The target is a DNA packaging protein from Brachyspira, possibly a single domain of it: MMTNVVTLTEFKKFLNLEGIDYDDDILQLALDSAISYCNKVNETEYKRIDCPPEVKYAILGLATHYFESKTGEASQSEKVALEGVHRLLAIAREKFTL

The starting antibody Fv, with heavy (HC) and light (LC) chains each numbered sequentially: VH: QVQLQESGPGLVKPSETLSLTCTVSGFPVLMSNWHWVRQAPGKGLEWLGVIYLFGGTNYNTPFTSRLTISVDTSKNQFSLKLSSVTAADTAVYYCARFLASQYHHWGQGTLVTVSS VL: EIVLTQSPDFQSVTPKEKVTITCRASQSVSNKLHWYQQKPDQSPKLLIKHASTLASGIPSRFSGSGSGTDFTLTINSLEAEDAATYYCQQLRSKIRTFGQGTKLEIK

Predicted starting complex, target first:
């Protein structure tokens, strides 16, 4: 069984949605999409036990952006969201290029 | 459970800067979008602006030259500064989190009066 | 700027009656419209999201309809606790705007 680098339970806790499963399908899709994006950008399949904090925050931030976009809430532009995500992902690359 | 609490002076003199702080409990302030909304006595709601996750801001048009929203991660707070205030800025000020379309958290509101 | 105009500004109503409040947008907001209830000295409470979807925990006597520029909030059988001010809000624009409010009082 593949263990996600960030689980739905963790993402829901991050969003303060513990005990509320109303949007779980949408949340899972947003989370999976964010994980895939961040892994592809850094060319790394991050694992739970060794995921840098900045990558975890990038995943959580991007998943939040996807969730808000999918549910129709007005959100910041994708360009601005991705700039923040890329800055966090770049920090992880610098630590591993030494 | 996210909790929001506004704080700041209740009285501000005309032409000075209104400064309010929202203290966030139960959630890292850096990791959400945070809003300010105000309501003049006997009037309707007016959205002032938002600071996004990762620090971008968006302000309602009349406030673009006077409003600054910022985050202080060391105190887990976000704040509002509104410069050059007049009596028209007298209102109850709310801080809020609007996660998606239905998971809303509001502070209780704080009245700020602009008067000599 | 997208202006929202509510009607009526004020209505005195009898318990058990059906109440209808309208919101008109100055340009299309698609379904990006919320309805809020605000009781005196309280923060606003979300009632209806995206024009017609009931928010979590809101009684089924509340409903919303409309799309584009014309929206309606309906309270099917009014209860005394529904005395409040009601606001529409559009979210189509990055700049959110509210209607001016509709105050309901119980006779």
């Amino acid at each position: 069984m593949m263990t996600n680098v960030v689980t739905l339970t963790e993402f829901k806790k991050f969003l303060n949605l513990e005990g509320i499963d109303y949007d779980d399908d949408i949340l899972q899709l947003a989370l999976d999409s964010a994980i895939s994006y961040c892994n592809k950008v850094n060319e790394t399949e991050y694992k739970r036990i060794d995921c840098p904090p900045e990558v975890k925050y990038a995943i959580l931030g991007l998943a939040t952006h996807y969730f808000e976009s999918k549910t129709g809430e007005a959100s910041q532009s994708e360009k601005v969201a991705l700039e923040g995500v890329h800055r966090l992902l770049a920090i992880a690359r610098e630590k591993f290029t030494l | 459970q996210v909790q929001l609490q506004e704080s700041g002076p209740g009285l501000v003199k005309p032409s000075e800067t209104l400064s309010l702080t929202c203290t966030v409990s139960g959630f890292p302030v850096l990791m959400s979008n945070w809003h300010w909304v105000r309501q003049a006595p006997g009037k309707g709601l007016e959205w002032l602006g938002v600071i996004y996750l990762f620090g971008g801001t968006n302000y309602n048009t009349p406030f673009t030259s006077r409003l600054t929203i910022s985050v202080d991660t060391s105190k887990n707070q976000f704040s509002l500064k509104l410069s050059s205030v007049t009596a028209a800025d007298t209102a109850v000020y709310y801080c809020a989190r609007f996660l998606a379309s239905q998971y809303h958290h509001w502070g209780q509101g704080t009245l700020v009066t602009v008067s000599s | 700027e997208i202006v929202l105009t509510q009607s009526p500004d004020f209505q005195s109503v009898t318990p058990k009656e059906k109440v209808t409040i309208t919101c008109r947008a100055s340009q299309s907001v698609s379904n990006k419209l919320h309805w809020y209830q605000q009781k005196p000295d309280q923060s606003p409470k979300l009632l209806i999201k995206h024009a017609s979807t009931l928010a979590s925990g809101i009684p089924s006597r509340f409903s919303g309809s409309g799309s584009g520029t014309d929206f309606t909030l309906t309270i099917n059988s009014l209860e005394a606790e529904d005395a409040a001010t009601y606001y529409c809000q559009q979210l189509r624009s990055k700049i959110r705007t509210f209607g001016q409010g509709t105050k309901l009082e119980i006779k």

All structures and effects of changes described here are computed predictions, not measurements.

## Variant 1: HC A100→E

Q: HC A100, in CDR-H3, rests against target F67. What does glutamate do here?

A: The predicted effect is negative, so the starting design remains the parent sequence. The variant cannot be placed reliably on the target. A charged group probably suits this aromatic neighbour less than a methyl does.

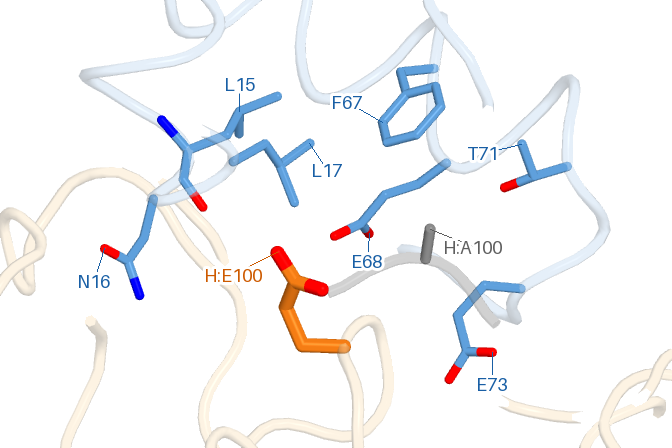
HC A100→E overlaid on the earlier pose near target L17, F67 and E68, with the old side chain gray, the new one orange and target residues blue. Only one of the repeated predictions is pictured each time, with dashes for its possible hydrogen bonds; the discussion ignores those that don't recur across predictions.

## Variant 2: HC Y52→R

Q: HC Y52, in CDR-H2, lies against target loop residues S75 and Q76. How does arginine compare?

A: It is expected to hurt and is dropped. No dependable binding mode emerges, perhaps because a flexible chain cannot replace the ring's flat surface.

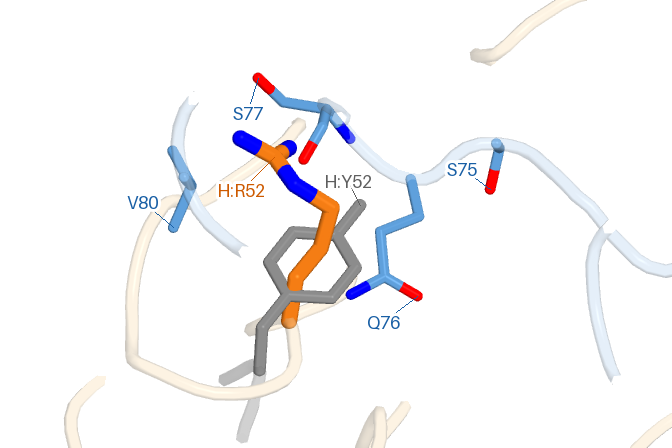
HC Y52→R beside target S75 and Q76.

## Variant 3: HC N33→D

Q: HC N33, in CDR-H1, hydrogen-bonds to target E68. What happens with aspartate?

A: The change is predicted to be harmful, and asparagine stays. The complex is uncertain, but replacing a hydrogen-bond donor with a negative charge would plausibly repel E68.

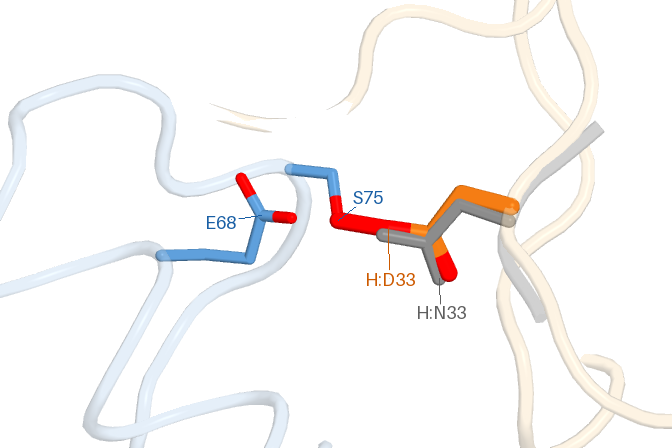
HC N33→D near target E68 and S75.

## Variant 4: HC F54→M

Q: HC F54, in CDR-H2, covers the target's helical residues G61, G84, V85 and L88. How does methionine fare?

A: Its predicted effect is negative, leaving the parent sequence unchanged. The new contacts are unclear. Glycines leave helix backbone exposed, and a broad ring may cover it better than a narrow chain.

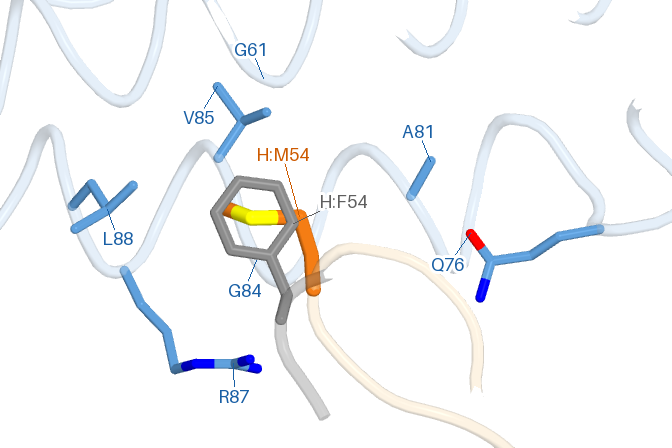
HC F54→M among target G61, G84, V85 and L88.

## Variant 5: LC R96→K

Q: LC R96, in CDR-L3, forms a salt bridge with target E73. What follows from a change to lysine?

A: The predicted effect is strongly positive, and this becomes the parent sequence. Lysine hydrogen-bonds to the backbone of target A74, and the antibody shifts. HC F54 reaches target A81, the HC G56 backbone bonds to target Q76, and HC R97 moves its bond from the target backbone at L15 to F14. HC V2 and F27 leave target N16 and L15, respectively. The smaller cation may let the whole interface settle better.

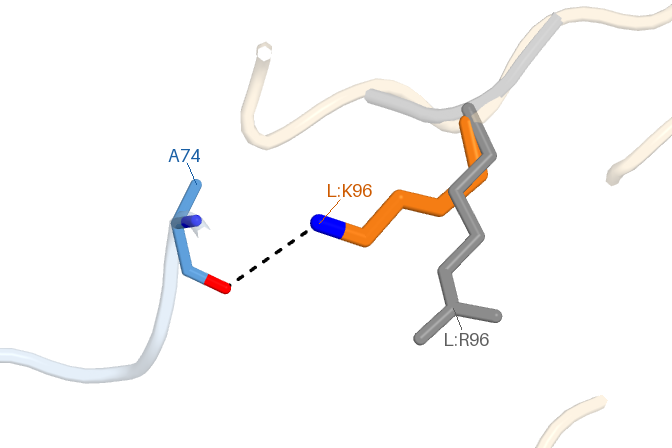
LC R96→K beside target A74, with the old binder overlaid on the new pose.

## Variant 6: HC Y52→N

Q: HC Y52 still touches target S75 and Q76. What does the smaller asparagine do?

A: It is expected to hurt badly, so tyrosine stays. No trustworthy placement is found. Together with the arginine result, this suggests that polar groups cannot replace the ring's packing.

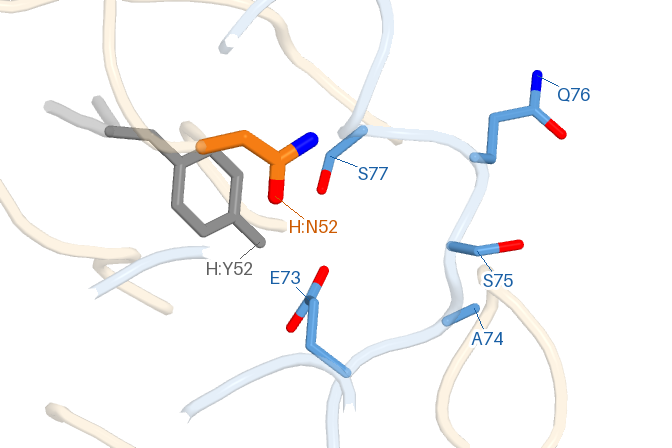
HC Y52→N along the target loop from E73 to S77.

## Variant 7: HC F54→V

Q: HC F54 now contacts target G61, A81, G84, V85 and L88. What is the effect of valine?

A: Valine is predicted to be very harmful and is discarded. The docking becomes uncertain. Like methionine, it is hydrophobic but probably lacks the shape to span this patch.

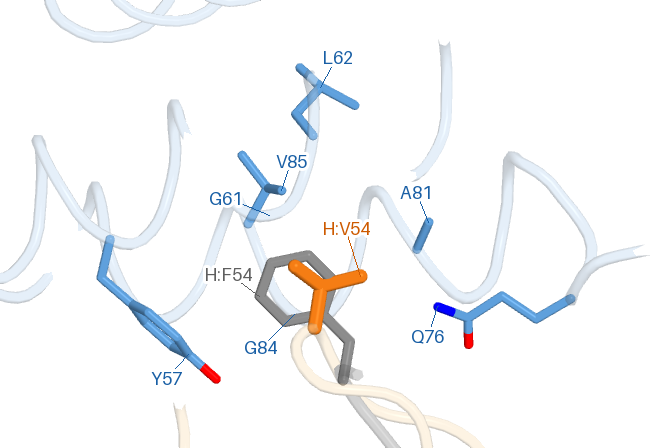
HC F54→V facing target G61, A81, G84 and V85.

## Variant 8: HC L99→K

Q: HC L99, in CDR-H3, sits against target L15. What if it becomes lysine?

A: The predicted effect is strongly negative, and the parent sequence stands. There is no reliable structure to inspect, but burying a charge against leucine is likely to be costly.

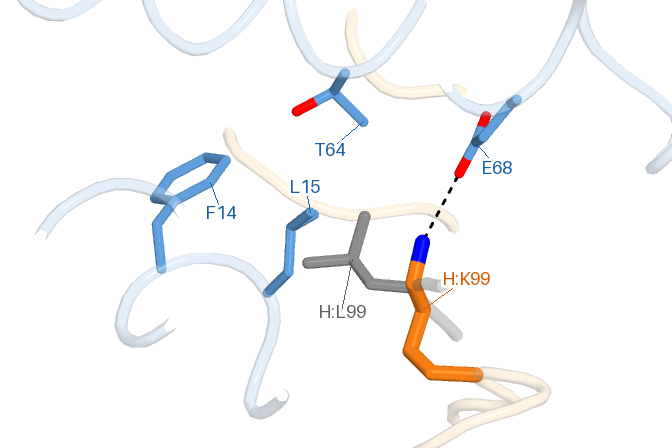
HC L99→K near target F14, L15, T64 and E68.

## Variant 9: HC H104→S

Q: HC H104, in CDR-H3, leans on target N16 and hydrogen-bonds to both it and the backbone of target L15. How does serine compare?

A: Serine is expected to help and joins the parent sequence. It still touches N16 but makes neither hydrogen bond, so the contacts do not explain the gain.

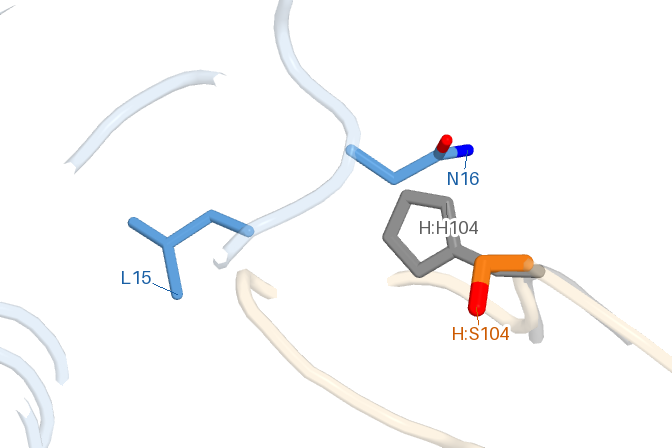
HC H104→S beside target L15 and N16.

## Variant 10: HC N33→E

Q: HC N33 retains its hydrogen bond to target E68. What does glutamate do in its place?

A: It is predicted to be very harmful and is not kept. The antibody's position is unresolved. As with aspartate, repulsion from E68 is a likely cause.

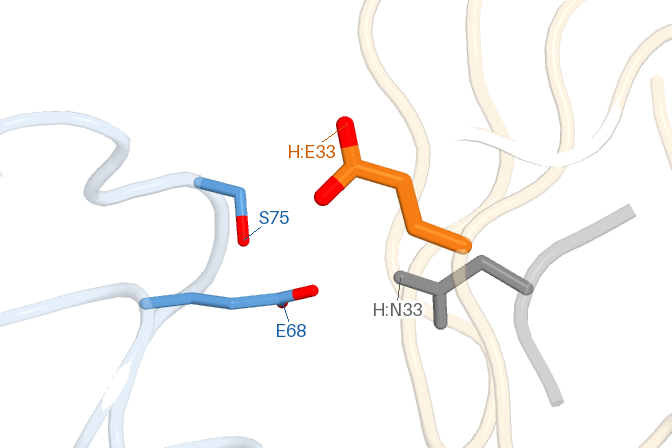
HC N33→E near target E68 and S75.

## Variant 11: HC F98→W

Q: HC F98, in CDR-H3, has no consistent contact with the target. What happens with tryptophan?

A: The predicted effect is positive, and the change is carried forward. Tryptophan lies against target E73 and hydrogen-bonds to it, so the indole NH, which phenylalanine lacks, may account for the gain. Elsewhere, HC L53 meets target T64 and LC K94 meets target S75, while HC G56 loses its bond to target Q76 and LC K32 its packing against target G72.

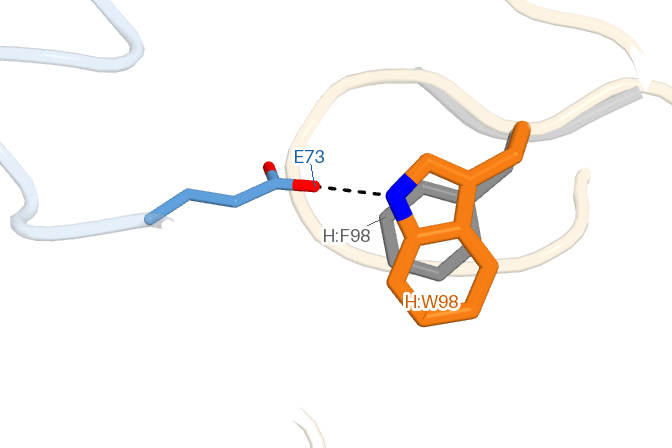
HC F98→W beside target E73.

## Variant 12: HC M31→F

Q: HC M31, in CDR-H1, nestles against target F14 and Y57. How does phenylalanine fare between these aromatics?

A: It is expected to hurt, so methionine stays. The ring keeps both neighbours and adds target G61, but the antibody moves. Despite some new packing elsewhere, HC P28 leaves target Y57, and hydrogen bonds from HC N33 to target E68 and HC R97 to the target F14 backbone disappear. The rigid ring may push these partners apart.

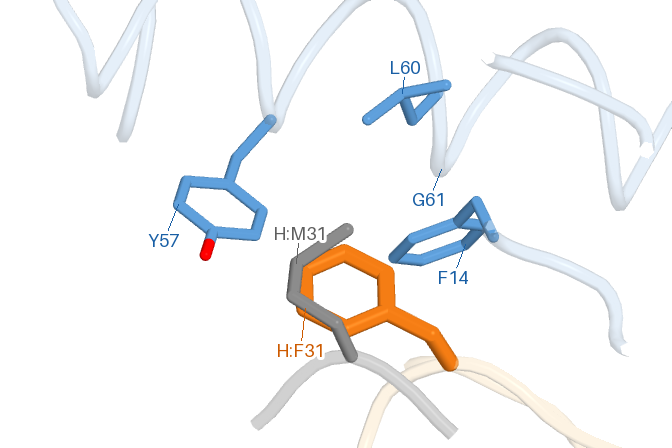
HC M31→F among target F14, Y57 and G61.

## Variant 13: HC S101→R

Q: HC S101, in CDR-H3, hydrogen-bonds to target E73 through both backbone and side chain. What does arginine do?

A: Arginine is predicted to be helpful and enters the parent sequence. It forms a salt bridge with target D23 and lies along target T71 and E73, while LC K94 leaves target S75. Either its charge or its longer reach could be responsible.

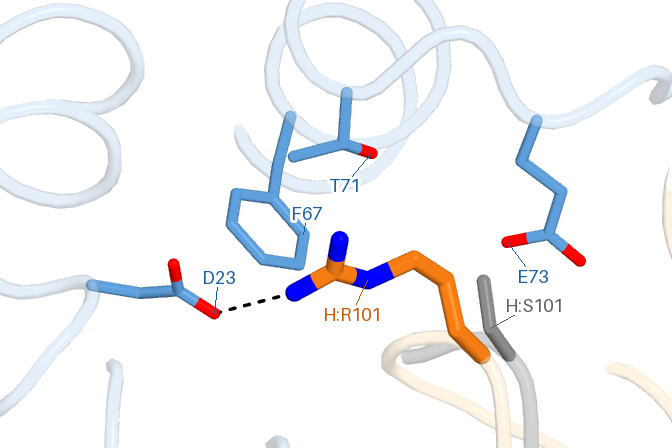
HC S101→R with target D23, T71 and E73.

## Variant 14: HC N33→Y

Q: HC N33 offers target E68 a hydrogen bond from a small amide. What if tyrosine takes its place?

A: The predicted effect is strongly negative, and the change is dropped. Tyrosine also bonds to E68 and packs against it, and HC H105 gains contact with target N16. These contacts do not explain the loss, though the ring may be too bulky here.

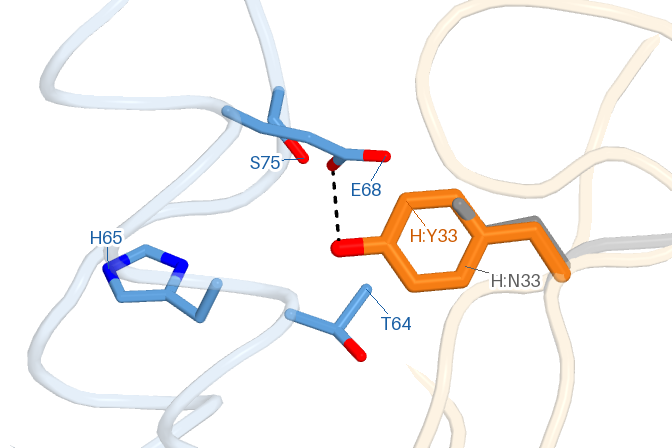
HC N33→Y near target T64, H65 and E68.

## Variant 15: HC L99→V

Q: HC L99 remains in contact with target L15. How does the shorter valine compare?

A: Valine is expected to help and is adopted. It touches the same residue, so the contacts offer no clear reason. Given the lysine result, a compact nonpolar side chain may fit best.

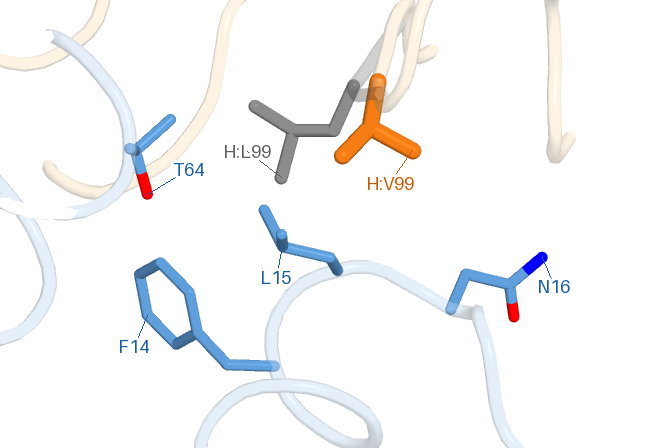
HC L99→V beside target F14, L15 and N16.

## Variant 16: HC N33→D

Q: HC N33 still bonds to target E68. What does aspartate do in the current parent sequence?

A: It is predicted to be very harmful, and asparagine is retained. The carboxylate sits close to target E68 and E73, which supports repulsion as the cause. New hydrogen bonds elsewhere, to target T71 and S75, apparently cannot compensate.

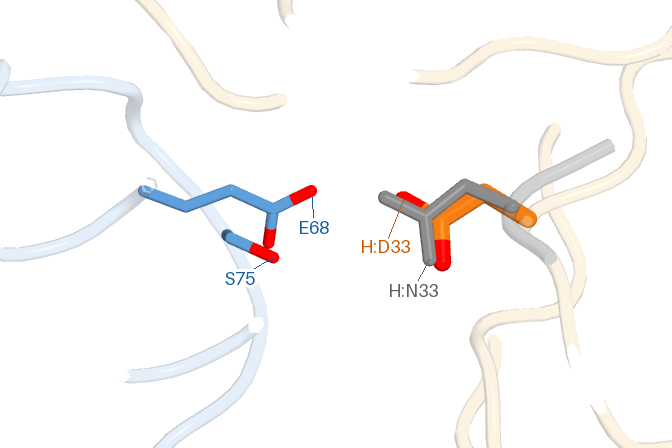
HC N33→D with target E68 and S75.

## Variant 17: HC R101→Q

Q: HC R101 pairs with target D23 and touches target T71 and E73. What happens with neutral glutamine?

A: The change is predicted to be harmless but brings no clear gain, so arginine stays. Glutamine loses the salt bridge, hydrogen-bonds to T71, and contacts E73 through packing and its own backbone. Reaching T71, which both longer residues do, may matter more than charge.

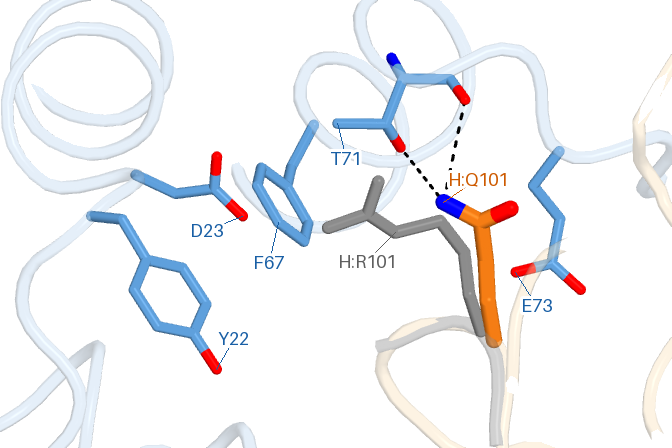
HC R101→Q near target D23, T71 and E73.

## What the predictions favor

The best design is variant 15, which combines LC R96→K with HC H104→S, F98→W, S101→R and L99→V: VH: QVQLQESGPGLVKPSETLSLTCTVSGFPVLMSNWHWVRQAPGKGLEWLGVIYLFGGTNYNTPFTSRLTISVDTSKNQFSLKLSSVTAADTAVYYCARWVARQYSHWGQGTLVTVSS VL: EIVLTQSPDFQSVTPKEKVTITCRASQSVSNKLHWYQQKPDQSPKLLIKHASTLASGIPSRFSGSGSGTDFTLTINSLEAEDAATYYCQQLRSKIKTFGQGTKLEIK

Relative to the start, the predicted effect is strongly positive, and the interface is modelled with confidence.

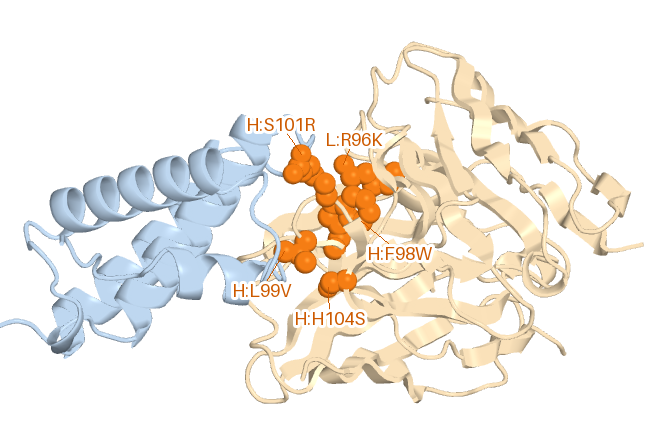
The final complex, with the target pale blue, the binder pale orange and side chains that differ from the start as orange spheres.

On the target's nonpolar surfaces, the predictions favor well-fitted shapes: an aromatic HC F54 across the helical patch around target G61 and G84, a flexible HC M31 against target F14 and Y57, and a compact HC V99 against target L15. They also favor a ring at HC 52 along target S75 and Q76, and alanine over glutamate at HC 100.

Around the target's acidic residues, they favor hydrogen-bond donors of suitable size. Target E68 is best matched by the small, neutral HC N33. Target E73 takes a hydrogen bond from HC W98 and, in the final model, a salt bridge from LC K96, which also bonds to the target A74 backbone. HC 101 suits a long polar side chain, either arginine or glutamine, while a small serine suits HC 104 beside target N16.

The changes to avoid, by these predictions, are acids at HC 33 or 100, lysine at HC 99, bulky rings at HC 31 or 33, and loss of the rings at HC 52 or 54.